The nanobody covered a mixed surface of its target, a YdhG-like domain-containing protein: aromatic loop residues, methionine-bearing strands and a neighboring helix, with charged side chains scattered among them. All structures and binding effects here were predicted computationally, and none should be taken as an experimental result.

Target sequence: MSRMGEVDEYVAGLDEPARSAIAAVYRVARATIPDAVEGRGYGMPALRYRDAALLSVMQAKAHLGLYPFSPAVIAALADELAGFDTAKGTIRFTPQHPLPDDLVERLVSLRRDEIDASVGGRR

Starting nanobody: QWQLVESGGGLVQAGGSLRLSCTASGFTFDDMLVGWYRQTAGNEREWVAFIAWDGIELYADSVKGRFTISRDNAKNTVYLQMNSLKPEDTAVYYCATYELRDSTDVREKVYWGQGTPVTVSS

Backbone model:
Amino acid sequence: MSRMGEVDEYVAGLDEPARSAIAAVYRVARATIPDAVEGRGYGMPALRYRDAALLSVMQAKAHLGLYPFSPAVIAALADELAGFDTAKGTIRFTPQHPLPDDLVERLVSLRRDEIDASVGGRR
Amino acid sequence: QWQLVESGGGLVQAGGSLRLSCTASGFTFDDMLVGWYRQTAGNEREWVAFIAWDGIELYADSVKGRFTISRDNAKNTVYLQMNSLKPEDTAVYYCATYELRDSTDVREKVYWGQGTPVTVSS
Repeated sequence: MSRMGEVDEYVAGLDEPARSAIAAVYRVARATIPDAVEGRGYGMPALRYRDAALLSVMQAKAHLGLYPFSPAVIAALADELAGFDTAKGTIRFTPQHPLPDDLVERLVSLRRDEIDASVGGRR
Repeated sequence: QWQLVESGGGLVQAGGSLRLSCTASGFTFDDMLVGWYRQTAGNEREWVAFIAWDGIELYADSVKGRFTISRDNAKNTVYLQMNSLKPEDTAVYYCATYELRDSTDVREKVYWGQGTPVTVSS
């Protein structure tokens, strides 16, 4: 690649262990939603799907934050998220307490389904 | 009615400092994502800095180390402290915030301020 996308550029600028932990989430998300492209969502480096924000994962001062851009997705997975601190629009995790791959898959799949329903549902 | 008002722009010599403010009315900045952008004539708006709750701050490479974004929820205001200003920082600076959309419309809605001009003379 002659030019890095917004997400890859952000991740490349991180120190360990945050870099590997965030990269792992994006790897699962891209494998789950292969049509996703890099860009910005709500001002953050993010994956986008059908011109809507799909997922952003960012380092905060004391934790890592996953932004599914959907309060409804967080609510739908409340039982699976019980081991993680959640706030409005955000799921907090750390490199030492990562989100399981299957939970990341479900988060992005639900958000993709929301986007598909909103923009007409065709694939 | 949601409104954003930027202030603090002006004329400054290279190497100088300015502090921009963005105050919200009709809503509160609590838990909202706020960004600063800048625009020169004939160009697209360029992202400069971003702040979220939980202490997430992100900066464009061109301003990293020189600009600092901060939030004062009691005043419903976000600041951009601009130090070591260069002539290439000359632009109109815009504050933007992003409303989370419900499941009916999943695209982000961006609210822009009117802009505050900054001129850095050599």

Numbering is sequential along each chain, not an antibody scheme. Mutations are always in the nanobody, and their contact partners are in the target. Each variant was built on and compared with the current lead, initially the starting nanobody.

The first variant, p.Asp54Asn + p.Gly55Val, changed CDR2, where Asp54 hydrogen-bonded to target His63 and Gly55 grazed Lys61. Predicted binding was far weaker. No reliable pose emerged, so the cause was uncertain, although valine may have strained a backbone suited to glycine.

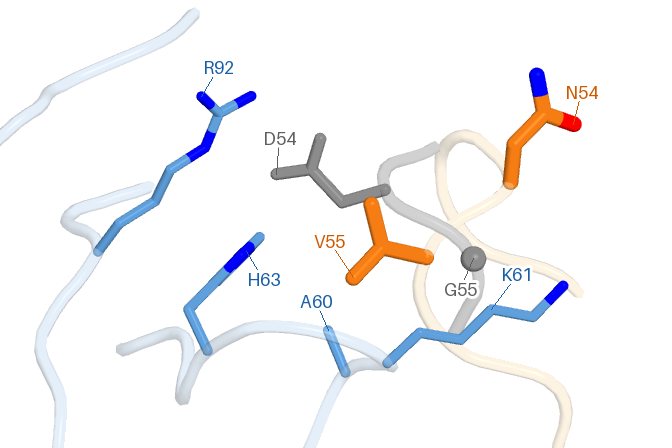
p.Asp54Asn + p.Gly55Val overlaid on the earlier pose, with old side chains gray, new ones orange, and target Lys61 and His63 blue. In every panel, a dashed line is a polar contact in that particular model; the text goes by what most predictions agree on, which may be fewer bonds.

In p.Asp54Ser + p.Tyr98Arg + p.Val106Ile, the same aspartate changed alongside two CDR3 residues. Tyr98 had rested on target Tyr42 and Gly43, and Val106 against Ala52 and helix residues Arg111, Glu114, Ile115 and Ser118. The modelled interaction got much weaker. Without a dependable pose, no single mutation could be blamed.

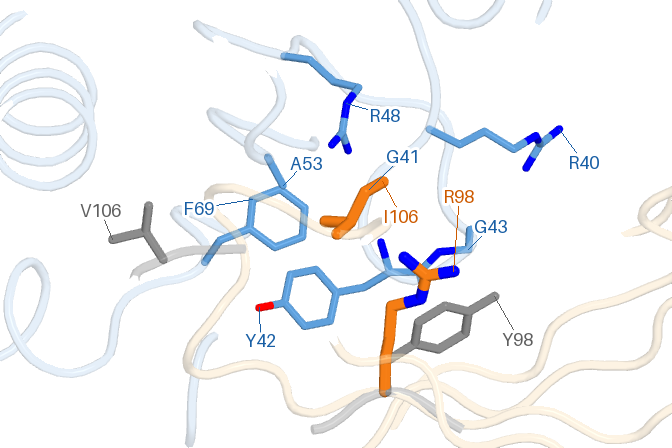
p.Tyr98Arg + p.Val106Ile overlaid on the earlier pose, with target Tyr42, Gly43 and Arg48.

Next, p.Arg107Asn replaced a CDR3 arginine that hydrogen-bonded to the backbone of target Arg50. It was inferior by the score. Asparagine only brushed Tyr42 and Arg122, probably lacking the reach for that bond, and nanobody Thr104 and Val106 lost backbone hydrogen bonds to the target helix.

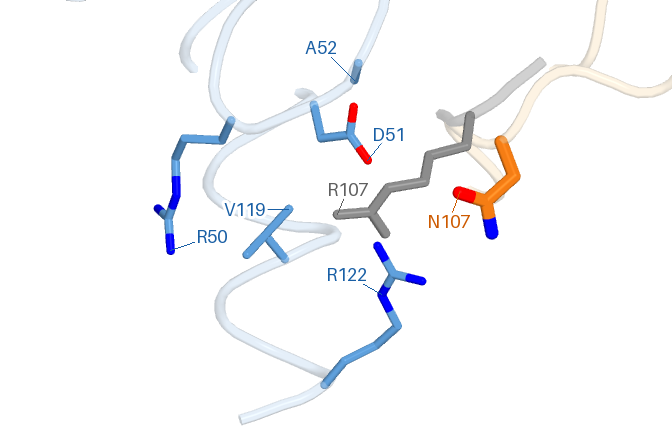
p.Arg107Asn with target Arg50, Asp51 and Arg122.

The variant p.Tyr98Ala + p.Leu100Phe + p.Asp105Lys altered CDR3, where Tyr98 lay on target Tyr42 and Gly43, Leu100 met Tyr42, Phe69 and Pro71, and Asp105 skimmed Ser118. Predicted binding was weaker. Ala98 and Phe100 each kept only Tyr42, while Lys105 grazed Arg111, suggesting that thinner packing on the target loops was responsible.

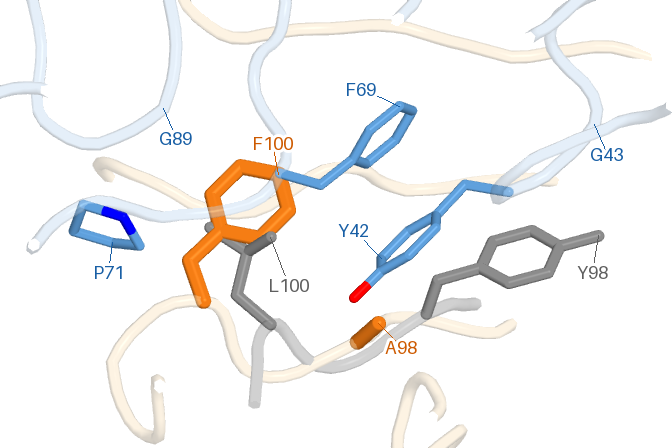
p.Tyr98Ala + p.Leu100Phe with target Tyr42, Gly43, Phe69 and Pro71.

On its own, p.Tyr98Trp exchanged the ring lying against target Tyr42 and Gly43. The modelled interaction got stronger, and this became the current lead. Tryptophan kept both partners, and its broader ring probably covered them better, since glycine leaves the backbone accessible. Elsewhere, nanobody Asp31 gained a salt bridge to target Lys88, while Thr104 lost its bond to target Ser118.

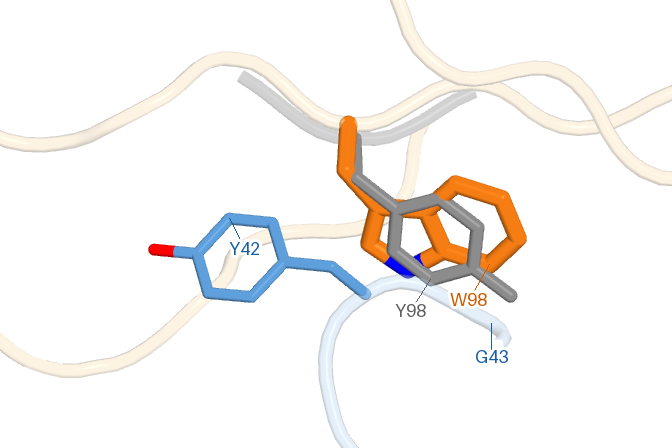
p.Tyr98Trp with target Tyr42 and Gly43.

Then came p.Asp31Lys + p.Gly55Ala + p.Glu108Leu. Asp31 in CDR1 had paired with target Lys88, Gly55 had brushed Lys61, and Glu108 in CDR3 had leaned on Tyr42 while forming a salt bridge with Arg48. The variant was far inferior by the score. It gave no trustworthy pose, but removing the acidic partners of basic target residues was a plausible cause.

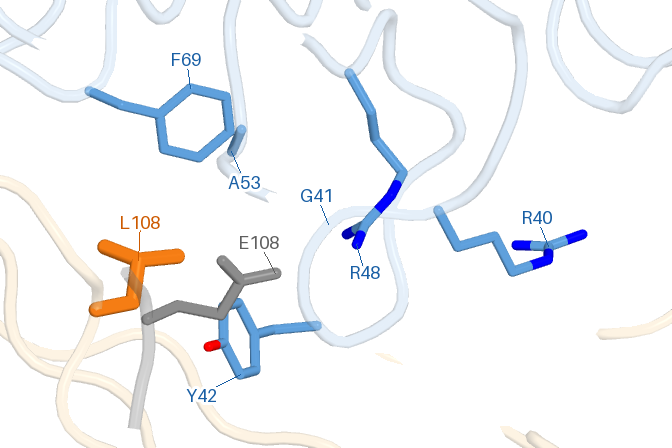
p.Glu108Leu with target Tyr42 and Arg48.

With p.Arg101Pro, the change fell on a CDR3 residue in marginal contact with target Tyr42 and Pro71. Predicted binding was stronger, and the mutation was carried forward. Proline settled against Tyr42 and Phe69. Its ring suits aromatic faces, and it may also have stiffened the loop.

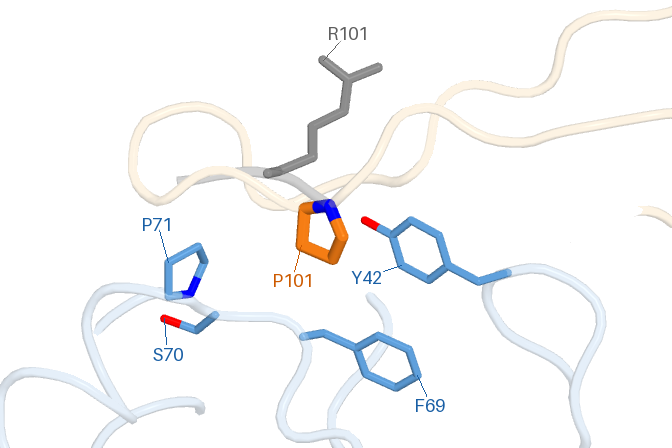
p.Arg101Pro with target Tyr42, Phe69 and Pro71.

In p.Glu99Val + p.Val106Ala + p.Glu108Asp, Glu99 had grazed target Tyr42, Val106 had nestled against Glu114, Ile115 and Ser118, and Glu108 had engaged Tyr42 and Arg48. The modelled interaction got far weaker. Val99 remained peripheral and Asp108 kept the salt bridge, but Ala106 packed against Ile115 alone, and nanobody Arg107 lost its bonds to the target backbone at Arg50 and Asp51. This end of CDR3 may have loosened, though no mutation was isolated.

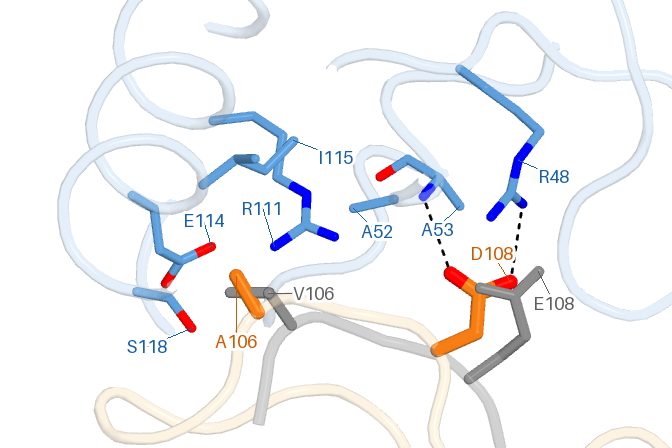
p.Val106Ala + p.Glu108Asp with target Arg48, Glu114, Ile115 and Ser118.

The combination p.Phe50Asn + p.Ser103Tyr + p.Glu108Tyr replaced a CDR2 ring covering target Gly43 and Met44, a CDR3 serine skimming Pro71, Ala72 and Glu114, and the partner of Arg48. Predicted binding was much weaker. No convincing pose was found, perhaps because hydrophobic packing and a salt bridge were removed together.

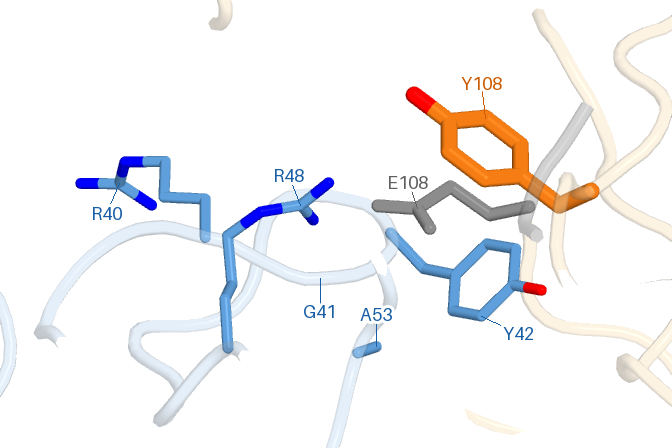
p.Glu108Tyr with target Tyr42 and Arg48.

Before p.Asp102Thr, this CDR3 aspartate had only a glancing contact with target Pro71. Predicted binding was essentially unchanged, so the current lead stayed. Threonine found no stable partner, consistent with a position that contributed little.

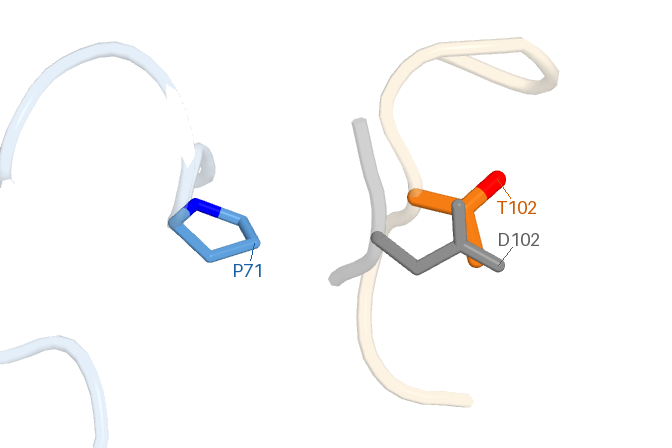
p.Asp102Thr with target Pro71.

The single mutation p.Val106Trp changed the valine seated against target Glu114, Ile115 and Ser118, whose backbone bonded to Arg111. The modelled interaction got weaker. Tryptophan lay against Ser118 and Arg122 instead, and nanobody Arg107 again lost its bonds to the target backbone. The ring was probably too bulky for the valine's seat.

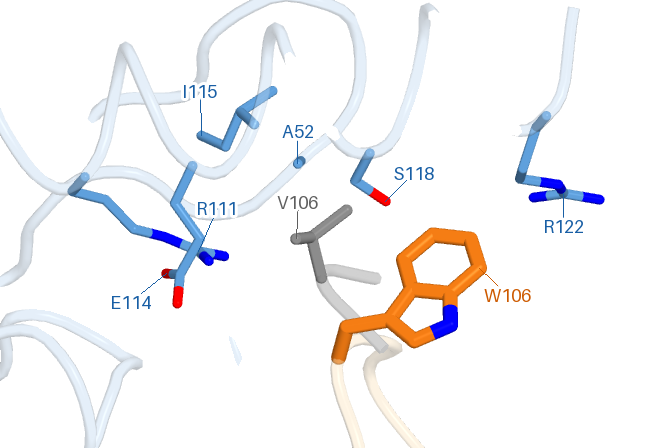
p.Val106Trp with target Arg111, Ile115, Ser118 and Arg122.

For p.Leu33Ala + p.Glu99Arg + p.Ser103Gly, the main existing contact was CDR1 Leu33 against target Tyr42. Glu99 only brushed Tyr42, as Ser103 did Pro71, Ala72 and Glu114. The variant was superior by the score and became the current lead. The new residues hardly touched the target, but nanobody Trp53 gained packing against Tyr42, Met44 and Phe69. Trimming Leu33 may have made room for it, although the individual effects were not separated.

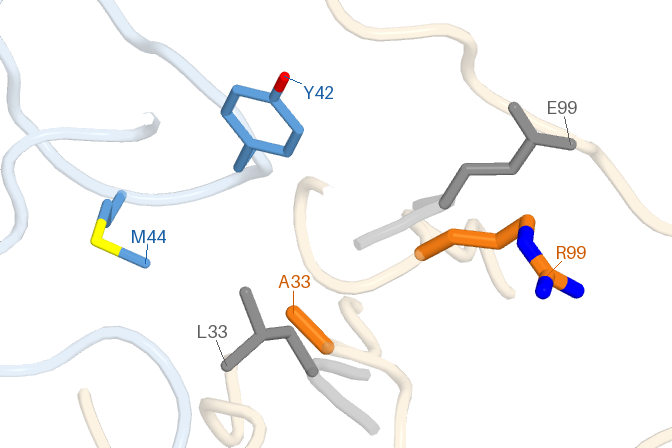
p.Leu33Ala + p.Glu99Arg with target Tyr42 and Met44.

In p.Ile56Val + p.Leu100Arg, CDR2 Ile56 had contacted target Met58, Gln59, Ala60 and Tyr67, while Leu100 by then rested on Lys88. Predicted binding was stronger, and both mutations were kept. Valine retained Met58 and Ala60, arginine still lay against Lys88, and nanobody Asp30 lost a backbone hydrogen bond to that lysine. These contacts did not explain the gain.

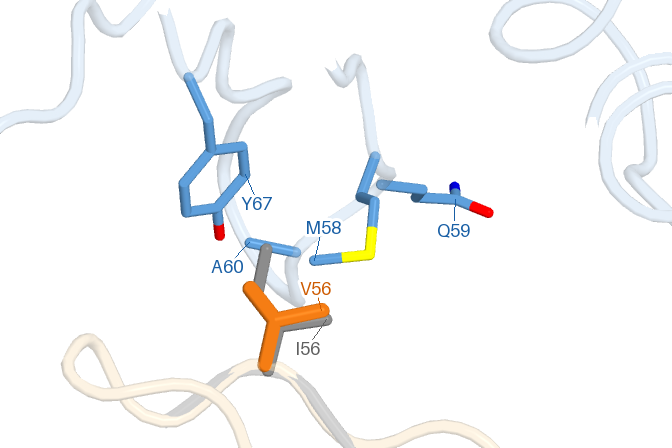
p.Ile56Val with target Met58, Gln59, Ala60 and Tyr67.

The pair p.Trp53Phe + p.Trp98Val changed two aromatic residues. Trp53 had touched target Tyr42, Met44, Tyr67, Phe69 and Lys88, hydrogen-bonding to the Lys88 backbone, and Trp98 had covered Tyr42 and Gly43. By the score, the variant was far inferior. Phe53 kept only Tyr42 and Tyr67, and Val98 only Tyr42. Smaller side chains and the missing indole hydrogen bond probably both contributed.

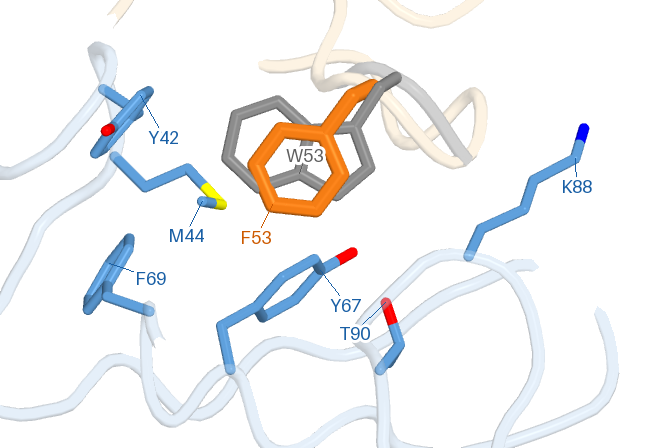
p.Trp53Phe with target Tyr42, Met44, Tyr67, Phe69 and Lys88.

With p.Trp98Asp, a carboxylate replaced the ring over target Tyr42 and Gly43. The modelled interaction got far weaker. Aspartate touched Tyr42 and made a backbone hydrogen bond with it, but the pose shifted, and nanobody Trp53 lost its packing against target Tyr42 and Phe69. A large ring at 98 apparently helped hold the neighboring contacts in place.

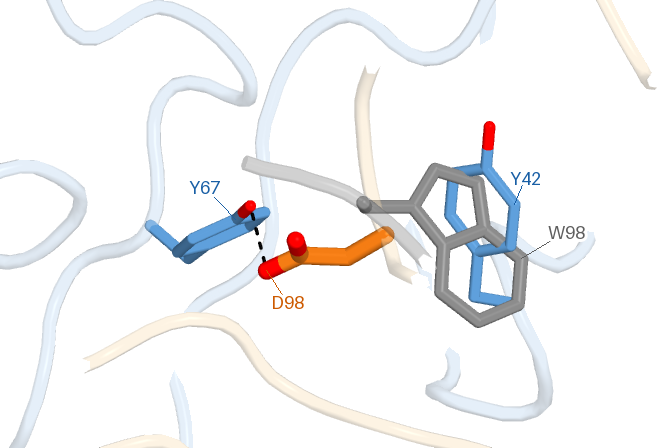
p.Trp98Asp with target Tyr42 and Tyr67, the old nanobody overlaid on the new pose.

The best design carried p.Leu33Ala + p.Ile56Val + p.Tyr98Trp + p.Glu99Arg + p.Leu100Arg + p.Arg101Pro + p.Ser103Gly. Its predicted binding was far stronger than the starting nanobody's, with a confidently modelled interface.

Final sequence: QWQLVESGGGLVQAGGSLRLSCTASGFTFDDMAVGWYRQTAGNEREWVAFIAWDGVELYADSVKGRFTISRDNAKNTVYLQMNSLKPEDTAVYYCATWRRPDGTDVREKVYWGQGTPVTVSS

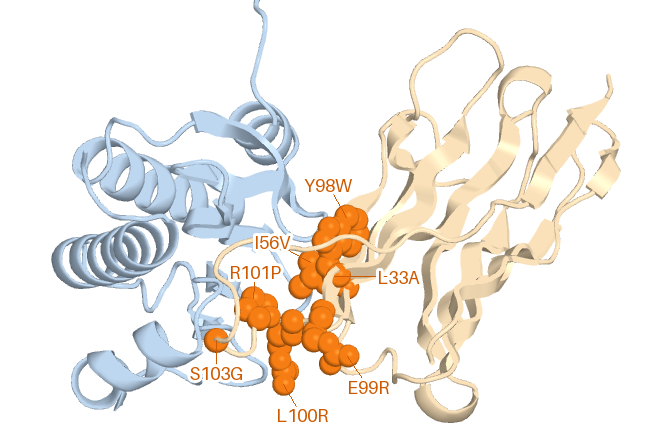
The whole final complex, with the target pale blue, the nanobody pale orange and side chains differing from the start as orange spheres.

Overall, the predictions favored rings around target Tyr42, Gly43, Met44 and Phe69: tryptophans at nanobody positions 53 and 98, proline at 101 and the retained Phe50, possibly helped by a small residue at 33. Aliphatic side chains at nanobody positions 56 and 58 covered target Met58. In CDR3, the predictions preferred a valine-sized residue at 106 against the helix, arginine at 107 reaching the target backbone, and probably glutamate at 108 opposite target Arg48. They disfavored a small or charged residue at 98, a bulky one at 106 and a shortened one at 107. Mutations at 50, 54, 55 and 108 also warranted caution, although they appeared only in combinations.